The target is a MoaD/ThiS family protein from Pseudomonadota.

Target sequence: MNDATATDNNVTISIRLFGAFRQFGDDSTVTVTLPGNAQVRDVREALKAHYAGDDNALALLKASAFATDQAVLDDDDSLPEGEPLSILPPVCGG

Starting antibody Fv, with heavy (H:) and light (L:) chains each numbered sequentially: VH: DVKLVESGGGLVKLGGSLKLSCAASGFQFWFILESWVRQTPEKRLELVATILIGLIPRYHPDTMKGRFTISRDNAKNTLYLQMSSLKSEDTALYYCARPQVPGGGRTEYWGQGTTLTVSS VL: DVVMTQTPLSLPVSLGDPASISCRSSQSGSNKDGYRRRHWYLQKPGQSPKLLIYKVSNKASGVPDKFSGSGSGTDFTLKISRVEAEDQGVYFCSQDHLNQETFGGGTKLEIK

Computed backbone of the complex, before any changes:
Amino acid sequence: MNDATATDNNVTISIRLFGAFRQFGDDSTVTVTLPGNAQVRDVREALKAHYAGDDNALALLKASAFATDQAVLDDDDSLPEGEPLSILPPVCGG
Amino acid sequence: DVKLVESGGGLVKLGGSLKLSCAASGFQFWFILESWVRQTPEKRLELVATILIGLIPRYHPDTMKGRFTISRDNAKNTLYLQMSSLKSEDTALYYCARPQVPGGGRTEYWGQGTTLTVSS
Amino acid sequence: DVVMTQTPLSLPVSLGDPASISCRSSQSGSNKDGYRRRHWYLQKPGQSPKLLIYKVSNKASGVPDKFSGSGSGTDFTLKISRVEAEDQGVYFCSQDHLNQETFGGGTKLEIK
């Protein structure tokens, strides 16, 4: 007699798009699915896959940082619990 | 080349108000994190306020009592610190500062500072 | 809440000698993240502070190899292998937690 033992430990993470990222689609967020122990670098990699084929979006992604409402995160940080996650591009030009 | 230039300092009486400005030029990064850091006459450095572009401002606990307000004018690429109910402890050299972008969390760019003196 | 204790407060050093500055944070490991970052800054006379070392041991751009950082937990250290006149100034440690940075009281390094 088998118990149902499978647990989906993946999380769905919505990334709020700011600045020039909003030009690559109509939505204000992008949603990715990652393991529950994911780091910020895993979000960046998932967004690379999401924007595959769009060289402008990929270039912007490389130059952008992730943040919560409380702090700017480094790639080796754990994902925030219970807080929104945003991607903040640099604003280039004078 | 990013330059940060603070202005607006001066002599103000206890209880008075003053607005500081920090103009940024070079690359116009509304970047991610901008801060006011002050250096007291005893040379101690204290974070005063922090703003994340497009997000909620954050304040050092002392300023959370409504005396200071950090804000930006994105069109002018200028950071502001509105200060009111000034106390002698607010006498300091005020720097605007921001981290290297991207890579937040550390303060890499500093202006030259503007001096606030609060007198009785 | 965080208190950063730097020692020594004053550091007279002979030209060419090594120097070591210590920093201790009042707050350690009750935090659930690796967001606590530890930095070192140098403020030369008449100048603004400049970043030397970030995240304990990483040298900022343009910082000479004579500067090194180390530490873990509540304690971290800046070392200068050979002090030169241009190294004079006030050294600050800091802890950055969720972009709330607290600075140490400073160490004034002077050639004696």

Binding has not been measured, and every structure and effect described here is a computed prediction.

## Step 1: H:I56L/H:R58F

My read on H:I56L/H:R58F is that predicted affinity probably does not change much. Target residues carry no prefix: H:Ile56 only grazes Asp69, whereas leucine reaches the hydrophobic Phe18 and Leu88. Meanwhile, H:Arg58 lies against Gln70 and hydrogen-bonds to its backbone, and phenylalanine keeps neither interaction. A nonpolar gain may be cancelling a polar loss. The starting design remains the template, the best design so far, on which the next mutations are made.

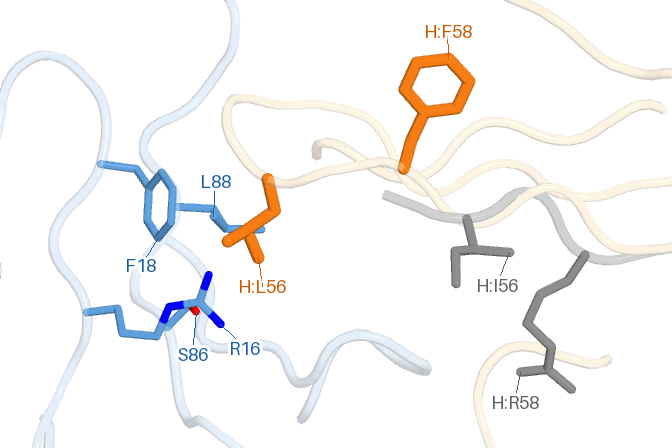
H:I56L/H:R58F near target Phe18 and Leu88, with the old binder laid onto the new pose, old side chains gray, new ones orange and target residues blue. The close-ups each come from a single predicted structure, whose polar contacts are dashed; some don't hold up in repeat predictions, and the text doesn't count them.

## Step 2: H:G54I/H:I56G

If H:G54I/H:I56G is engineered into this binder, the target is predicted to find it a tighter partner. H:Gly54 has no lasting contact, but isoleucine here settles against Phe18 and Leu88. Glycine at H:56 gives up only the faint touch on Asp69. Covering the hydrophobic patch while keeping H:Arg58 is a plausible source of the gain, although the two mutations are not tested apart. Both enter the template.

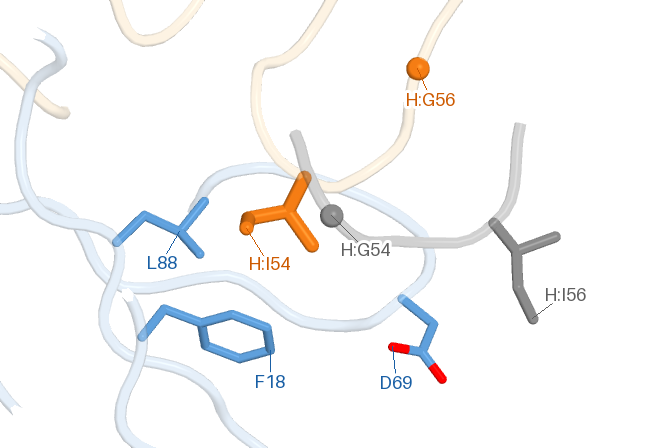
H:G54I/H:I56G with target Phe18, Asp69 and Leu88.

## Step 3: H:G104L/L:Y35F

With H:G104L/L:Y35F, the modelled complex holds about as well as before. H:Gly104 just brushes Asp74, while leucine extends to Ala63, Ser64 and Ala65. At L:35, removing the tyrosine hydroxyl leaves the ring on Leu73 but exchanges its contact with Asp77 for one with Pro80. The added contacts bring no net benefit, and the template is unchanged.

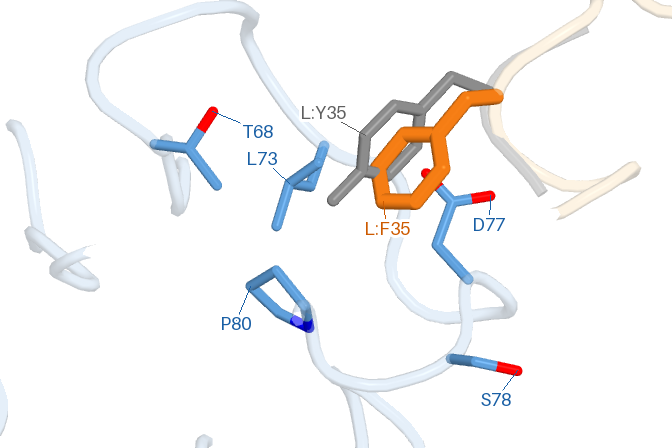
L:Y35F beside target Leu73, Asp77 and Pro80.

## Step 4: H:I53D/L:N99V

The predicted outcome of H:I53D/L:N99V for engagement of the target is a loss. In the template, H:Ile53 rests on Val91, and L:Asn99 touches Ala71 and hydrogen-bonds to the Val72 backbone. The variant cannot be placed reliably, so its contacts are unknown. Aspartate would put a charge against a nonpolar side chain, and valine's side chain cannot form hydrogen bonds. Either could be costly, and neither is kept.

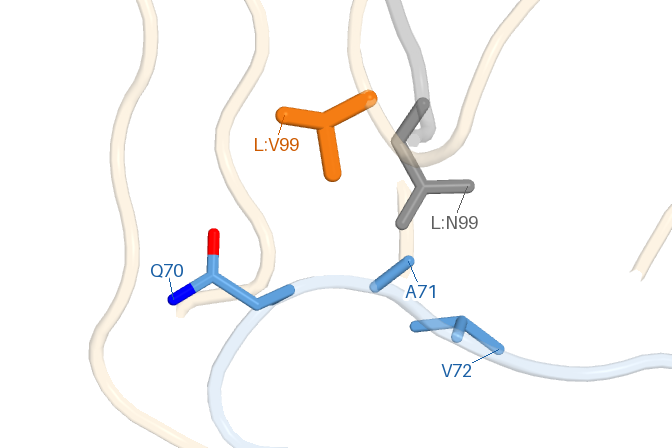
L:N99V near target Gln70, Ala71 and Val72, with the variant laid onto the earlier design's pose.

## Step 5: H:L55H/L:R37A

The H:L55H/L:R37A variant is expected to bind less tightly than the template. H:Leu55 lies against Asp69, and L:Arg37 forms salt bridges with Asp74 and Asp77. Again, no dependable pose emerges. Removing a positive charge from beside this acidic loop is the obvious suspect, but the more polar histidine at H:55 may contribute. Both mutations are dropped.

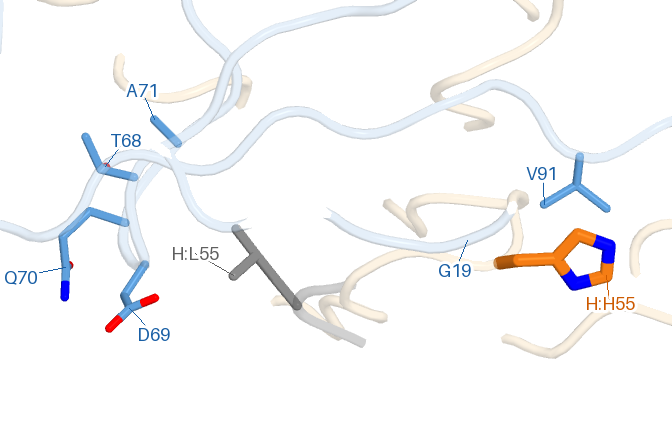
H:L55H near target Thr68, Asp69 and Gln70, with the variant laid onto the earlier design's pose.

## Step 6: H:L52F/H:I54L

In mutant H:L52F/H:I54L, predicted target binding is preserved. H:Leu52 makes only slight contact with Val72, whereas the larger phenylalanine spreads across Gln70, Ala71 and Val72. Leucine at H:54 meets Phe18 and Leu88 just as isoleucine does, which suggests that the patch accepts either aliphatic shape. The ring's wider reach yields no evident advantage in this pairing, so the template stays.

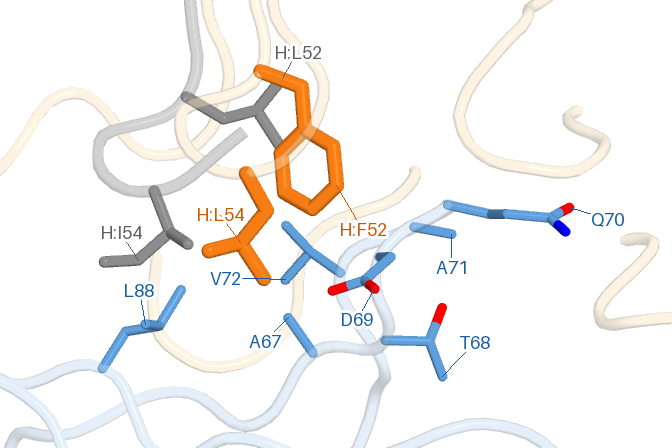
H:L52F/H:I54L with target Gln70, Ala71, Val72 and Leu88.

## Step 7: H:G104R/L:L98G

For H:G104R/L:L98G, I read the prediction as probably no real difference. Arginine might seem a natural partner for Asp74, which H:Gly104 skims, but it finds no stable contact. Removing the L:Leu98 side chain leaves only a trace of its contact with Ala71. Next door, L:Asn99 gains contact with Gln70 and a hydrogen bond to its backbone, which may compensate. Neither mutation is carried forward.

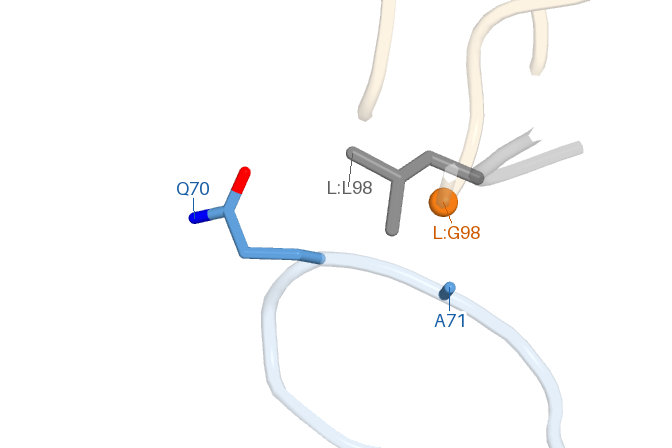
L:L98G beside target Gln70 and Ala71.

## Step 8: H:P102L/L:L98S

Given H:P102L/L:L98S, the target is expected to find the binder a looser partner. H:Pro102 sits against Ala63, Ser64 and Ala65, and leucine loses that seat. Serine at L:98 leaves Ala71 and only skims Gln70. The pose shifts: H:Phe29 makes a backbone-to-backbone hydrogen bond with Val91, while H:Trp30 meets Ala65 and hydrogen-bonds to the Ala63 backbone. These new interactions apparently fall short of replacing the old ones, and proline's rigidity may also help shape CDR-H3. The template is retained.

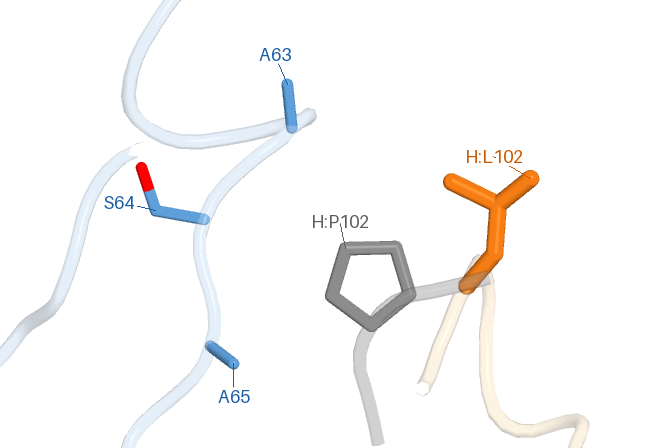
H:P102L with target Ala63, Ser64 and Ala65.

## Step 9: H:G104I/L:D33N

Owing to H:G104I/L:D33N, the modelled complex strengthens. Isoleucine at H:104 replaces glycine's glancing contact with Asp74 by resting on Ala63 and Ser64. Neither aspartate nor asparagine at L:33 has a persistent target contact, but removing a negative charge could ease repulsion from this acidic target.

Leucine reached the same surface in step 3 without a net gain, so simply filling the space may not be the explanation. Isoleucine's shape or the accompanying mutation could make the difference. Both mutations join the template.

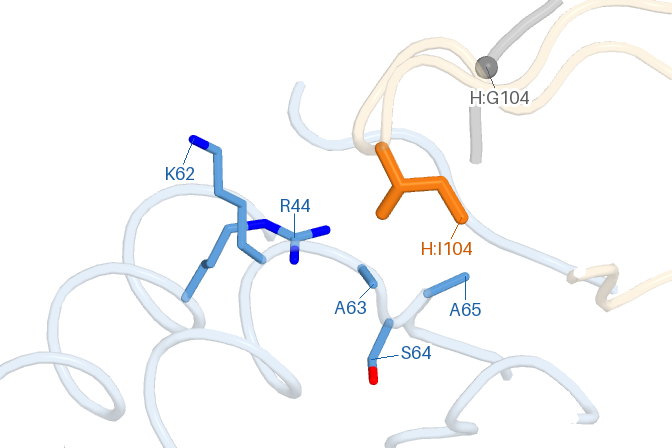
H:G104I near target Ala63, Ser64 and Ala65, with the old binder laid onto the new pose.

## Step 10: H:I32V/H:L52T

For engagement of the target, H:I32V/H:L52T comes out as a predicted loss. H:Ile32 spans Ala65, Leu88 and Pro90, while valine, one carbon shorter, retains only Leu88. At H:52, the smaller and more polar threonine hardly reaches Val72, where leucine sits in this template. H:Ile104 also loses Ser64. Both mutations trim nonpolar surface, which probably loosens the fit, and they are discarded.

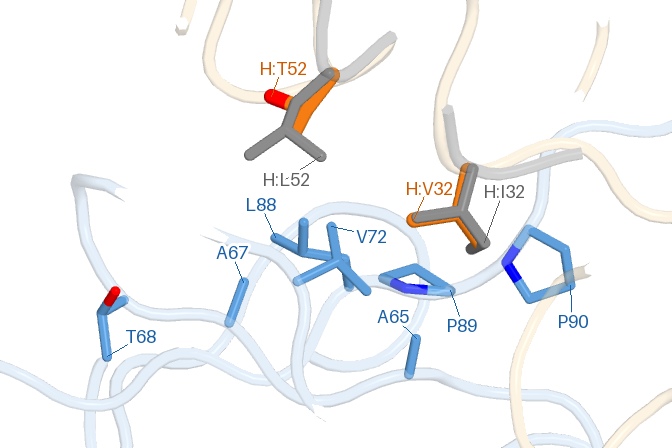
H:I32V/H:L52T with target Ala65, Val72, Leu88 and Pro90.

## Step 11: L:L98G

The L:L98G variant is computed to bind less tightly than the template. Leucine's contact with Ala71 gives way to faint touches on Gln70 and Ala71. The effect spreads to the heavy chain: H:Trp30 loses Cys92, H:Ile53 loses Val91, and H:Ile32 exchanges Pro90 for Val72.

This single mutation suggests that L:Leu98 helps position the whole binder, and leucine stays. The same change was tolerated in step 7, but with arginine at H:104 and on an earlier template, so its cost appears to depend on context.

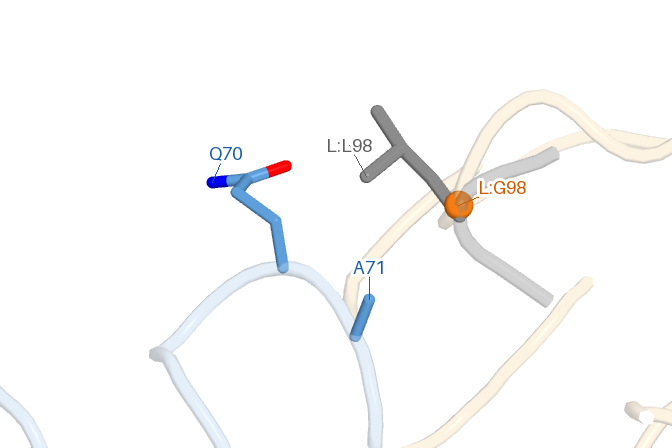
L:L98G next to target Gln70 and Ala71.

## Step 12: H:W30H/L:R37F

Mutant H:W30H/L:R37F shows diminished target binding in the prediction. Histidine keeps H:Trp30's contacts with Pro90 and Cys92 and adds Val91. Phenylalanine at L:37 lies against Asp74, Asp76 and Asp77 but cannot form arginine's salt bridges. Elsewhere, H:Pro102 gains Val72 and Asp74, and the L:Tyr35 backbone hydrogen-bonds to Asp77.

Despite these additions, an uncharged ring among carboxylates is probably a poor trade. That reading agrees with step 5, although neither step changes L:Arg37 alone. The template stands.

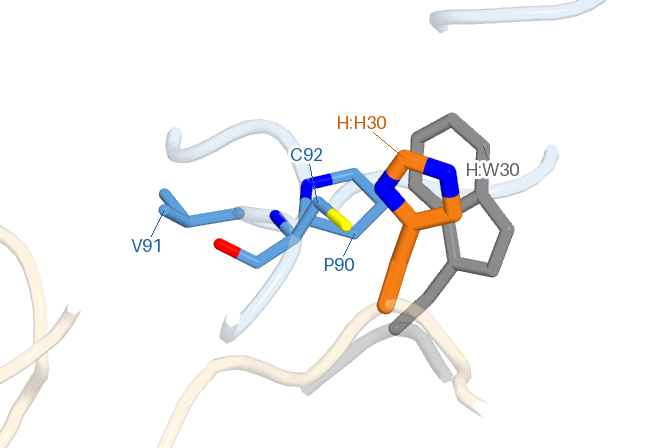
H:W30H with target Pro90, Val91 and Cys92.

## Step 13: H:F29S/H:V101R

My reading of H:F29S/H:V101R is that predicted affinity probably stays about the same. In this template, H:Phe29 only brushes Val91 and Cys92, and serine does likewise while also skimming Gly93. H:Val101 grazes Ala65, whereas arginine grazes Val72 and Asp74 without forming a salt bridge. H:Gln28 picks up Gly93 and H:Phe31 picks up Val91, while H:Ile104 loses Ser64. Both mutated positions seem peripheral here, and neither change is adopted.

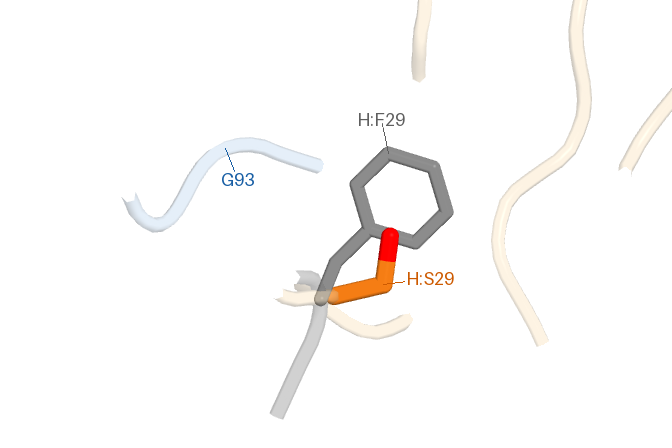
H:F29S near target Gly93.

## Step 14: H:G103T/L:L98A

If H:G103T/L:L98A is introduced, the target is predicted to find the binder a far looser partner. H:Gly103 lightly touches Arg44 and Asp75, and L:Leu98 rests on Ala71. The variant has no trustworthy pose to inspect. Shortening L:Leu98 could cost support, as in step 11, while threonine might crowd the target or restrict a loop conformation that glycine allows. Their shares cannot be separated, and both are set aside.

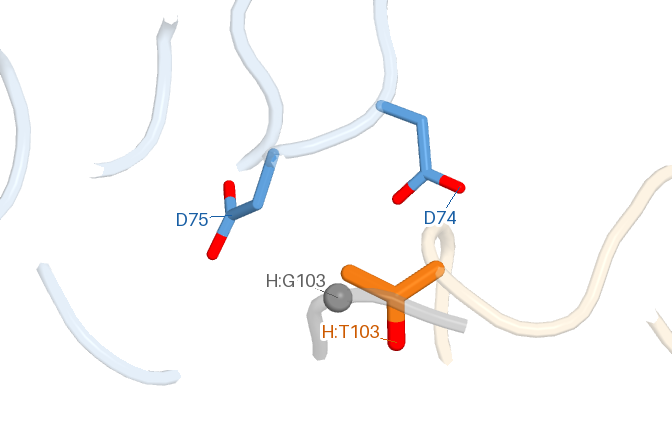
H:G103T near target Asp74 and Asp75.

## Step 15: H:L52I

As a result of H:L52I, the complex is predicted to strengthen. Leucine contacts Val72, whereas isoleucine contacts both Ala71 and Val72, and L:Asn99 now also rests against Val72. The two isomers differ in where they branch, so this isolated gain probably reflects a better-fitting shape.

Threonine branches in the same place but is smaller and polar, and phenylalanine reaches these residues with much more bulk. Neither improved predicted binding in its paired test. H:Ile52 enters the template.

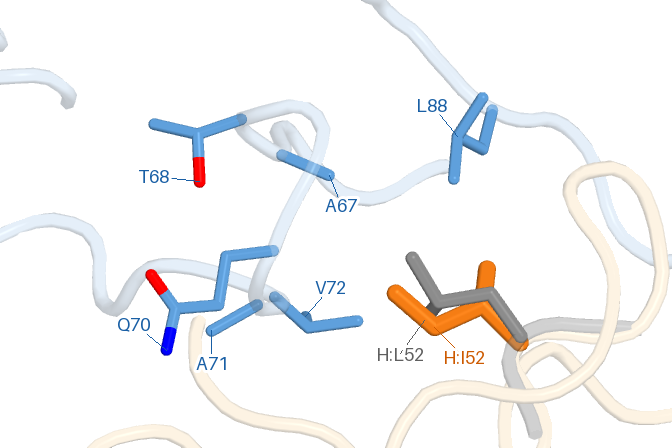
H:L52I with target Gln70, Ala71 and Val72.

## Step 16: H:R58P/L:Q100L

The computed outcome of H:R58P/L:Q100L for engagement of the target is a large loss. In this template, H:Arg58 lies against Gln70 and hydrogen-bonds to the Asp69 backbone. Proline does neither, and H:Trp30 also loses Cys92. Neither glutamine nor leucine at L:100 makes a sustained target contact.

Step 1 gave up H:Arg58 with no net penalty, so its lost contacts may not explain a drop this large. Proline could distort the backbone beside the CDR-H2 loop, or L:Q100L could act indirectly. Both are left out.

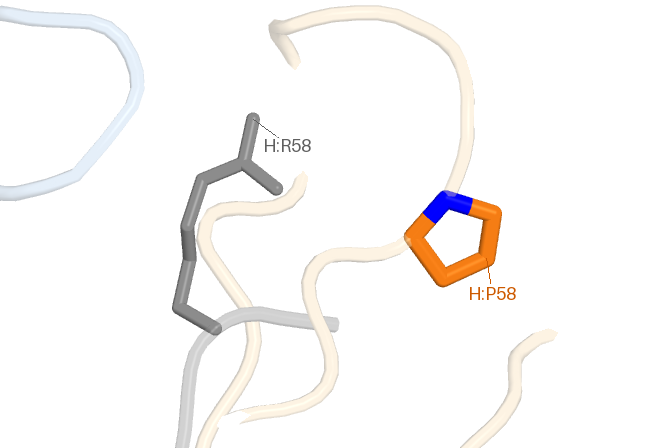
H:R58P, with the old binder laid onto the new pose and no target residue close enough to be drawn.

## The final design

The best design is the template from step 15, carrying H:L52I/H:G54I/H:I56G/H:G104I/L:D33N. It is predicted to bind far better than the starting design, with moderate confidence in the modelled interface.

Final sequence: VH: DVKLVESGGGLVKLGGSLKLSCAASGFQFWFILESWVRQTPEKRLELVATIIIILGPRYHPDTMKGRFTISRDNAKNTLYLQMSSLKSEDTALYYCARPQVPGIGRTEYWGQGTTLTVSS VL: DVVMTQTPLSLPVSLGDPASISCRSSQSGSNKNGYRRRHWYLQKPGQSPKLLIYKVSNKASGVPDKFSGSGSGTDFTLKISRVEAEDQGVYFCSQDHLNQETFGGGTKLEIK

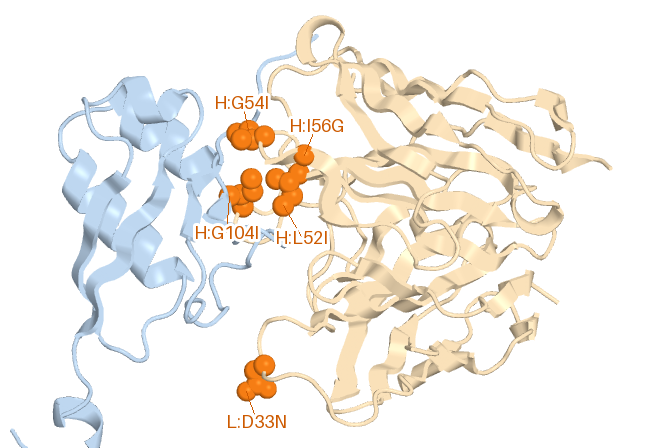
The whole final complex, with the target pale blue, the binder pale orange and side chains that differ from the start shown as orange spheres.

## What this target wants

The predictions favor hydrophobic coverage of Phe18, Leu88 and the stretch from Pro89 to Cys92. H:Ile54 and H:Leu55 cover Phe18 and Leu88, and H:Ile53 meets Val91, whose backbone hydrogen-bonds to that of H:Phe31. H:Trp30 lies on Pro90 and Cys92. Nearby, H:Ile32 and H:Ile104 cover the surface from Ala63 to Ala65.

Around Ala71 and Val72, the modelled preference is for medium-sized aliphatic side chains, and H:Ile52 and L:Leu98 have the only support from single mutations. Hydrogen-bonding side chains suit the adjacent target backbone, with L:Asn99 at Val72 and H:Arg58 at Asp69. The acidic loop appears to want positive charge: L:Arg37 pairs with Asp74 and Asp77, and L:Lys55 with Asp74 and Asp76, while L:Tyr35 covers Leu73.

The predictions discourage shrinking L:Leu98. Less directly, from paired mutations, they argue against trimming H:32 and H:52, making H:53 or H:55 polar, and replacing L:Arg37 or L:Asn99 with nonpolar residues. They also favor keeping H:Pro102 and H:Gly103 and avoiding proline at H:58. Extra contacts or extra arginines do not by themselves improve predicted binding; the side chain has to suit the shape and chemistry of the spot it reaches.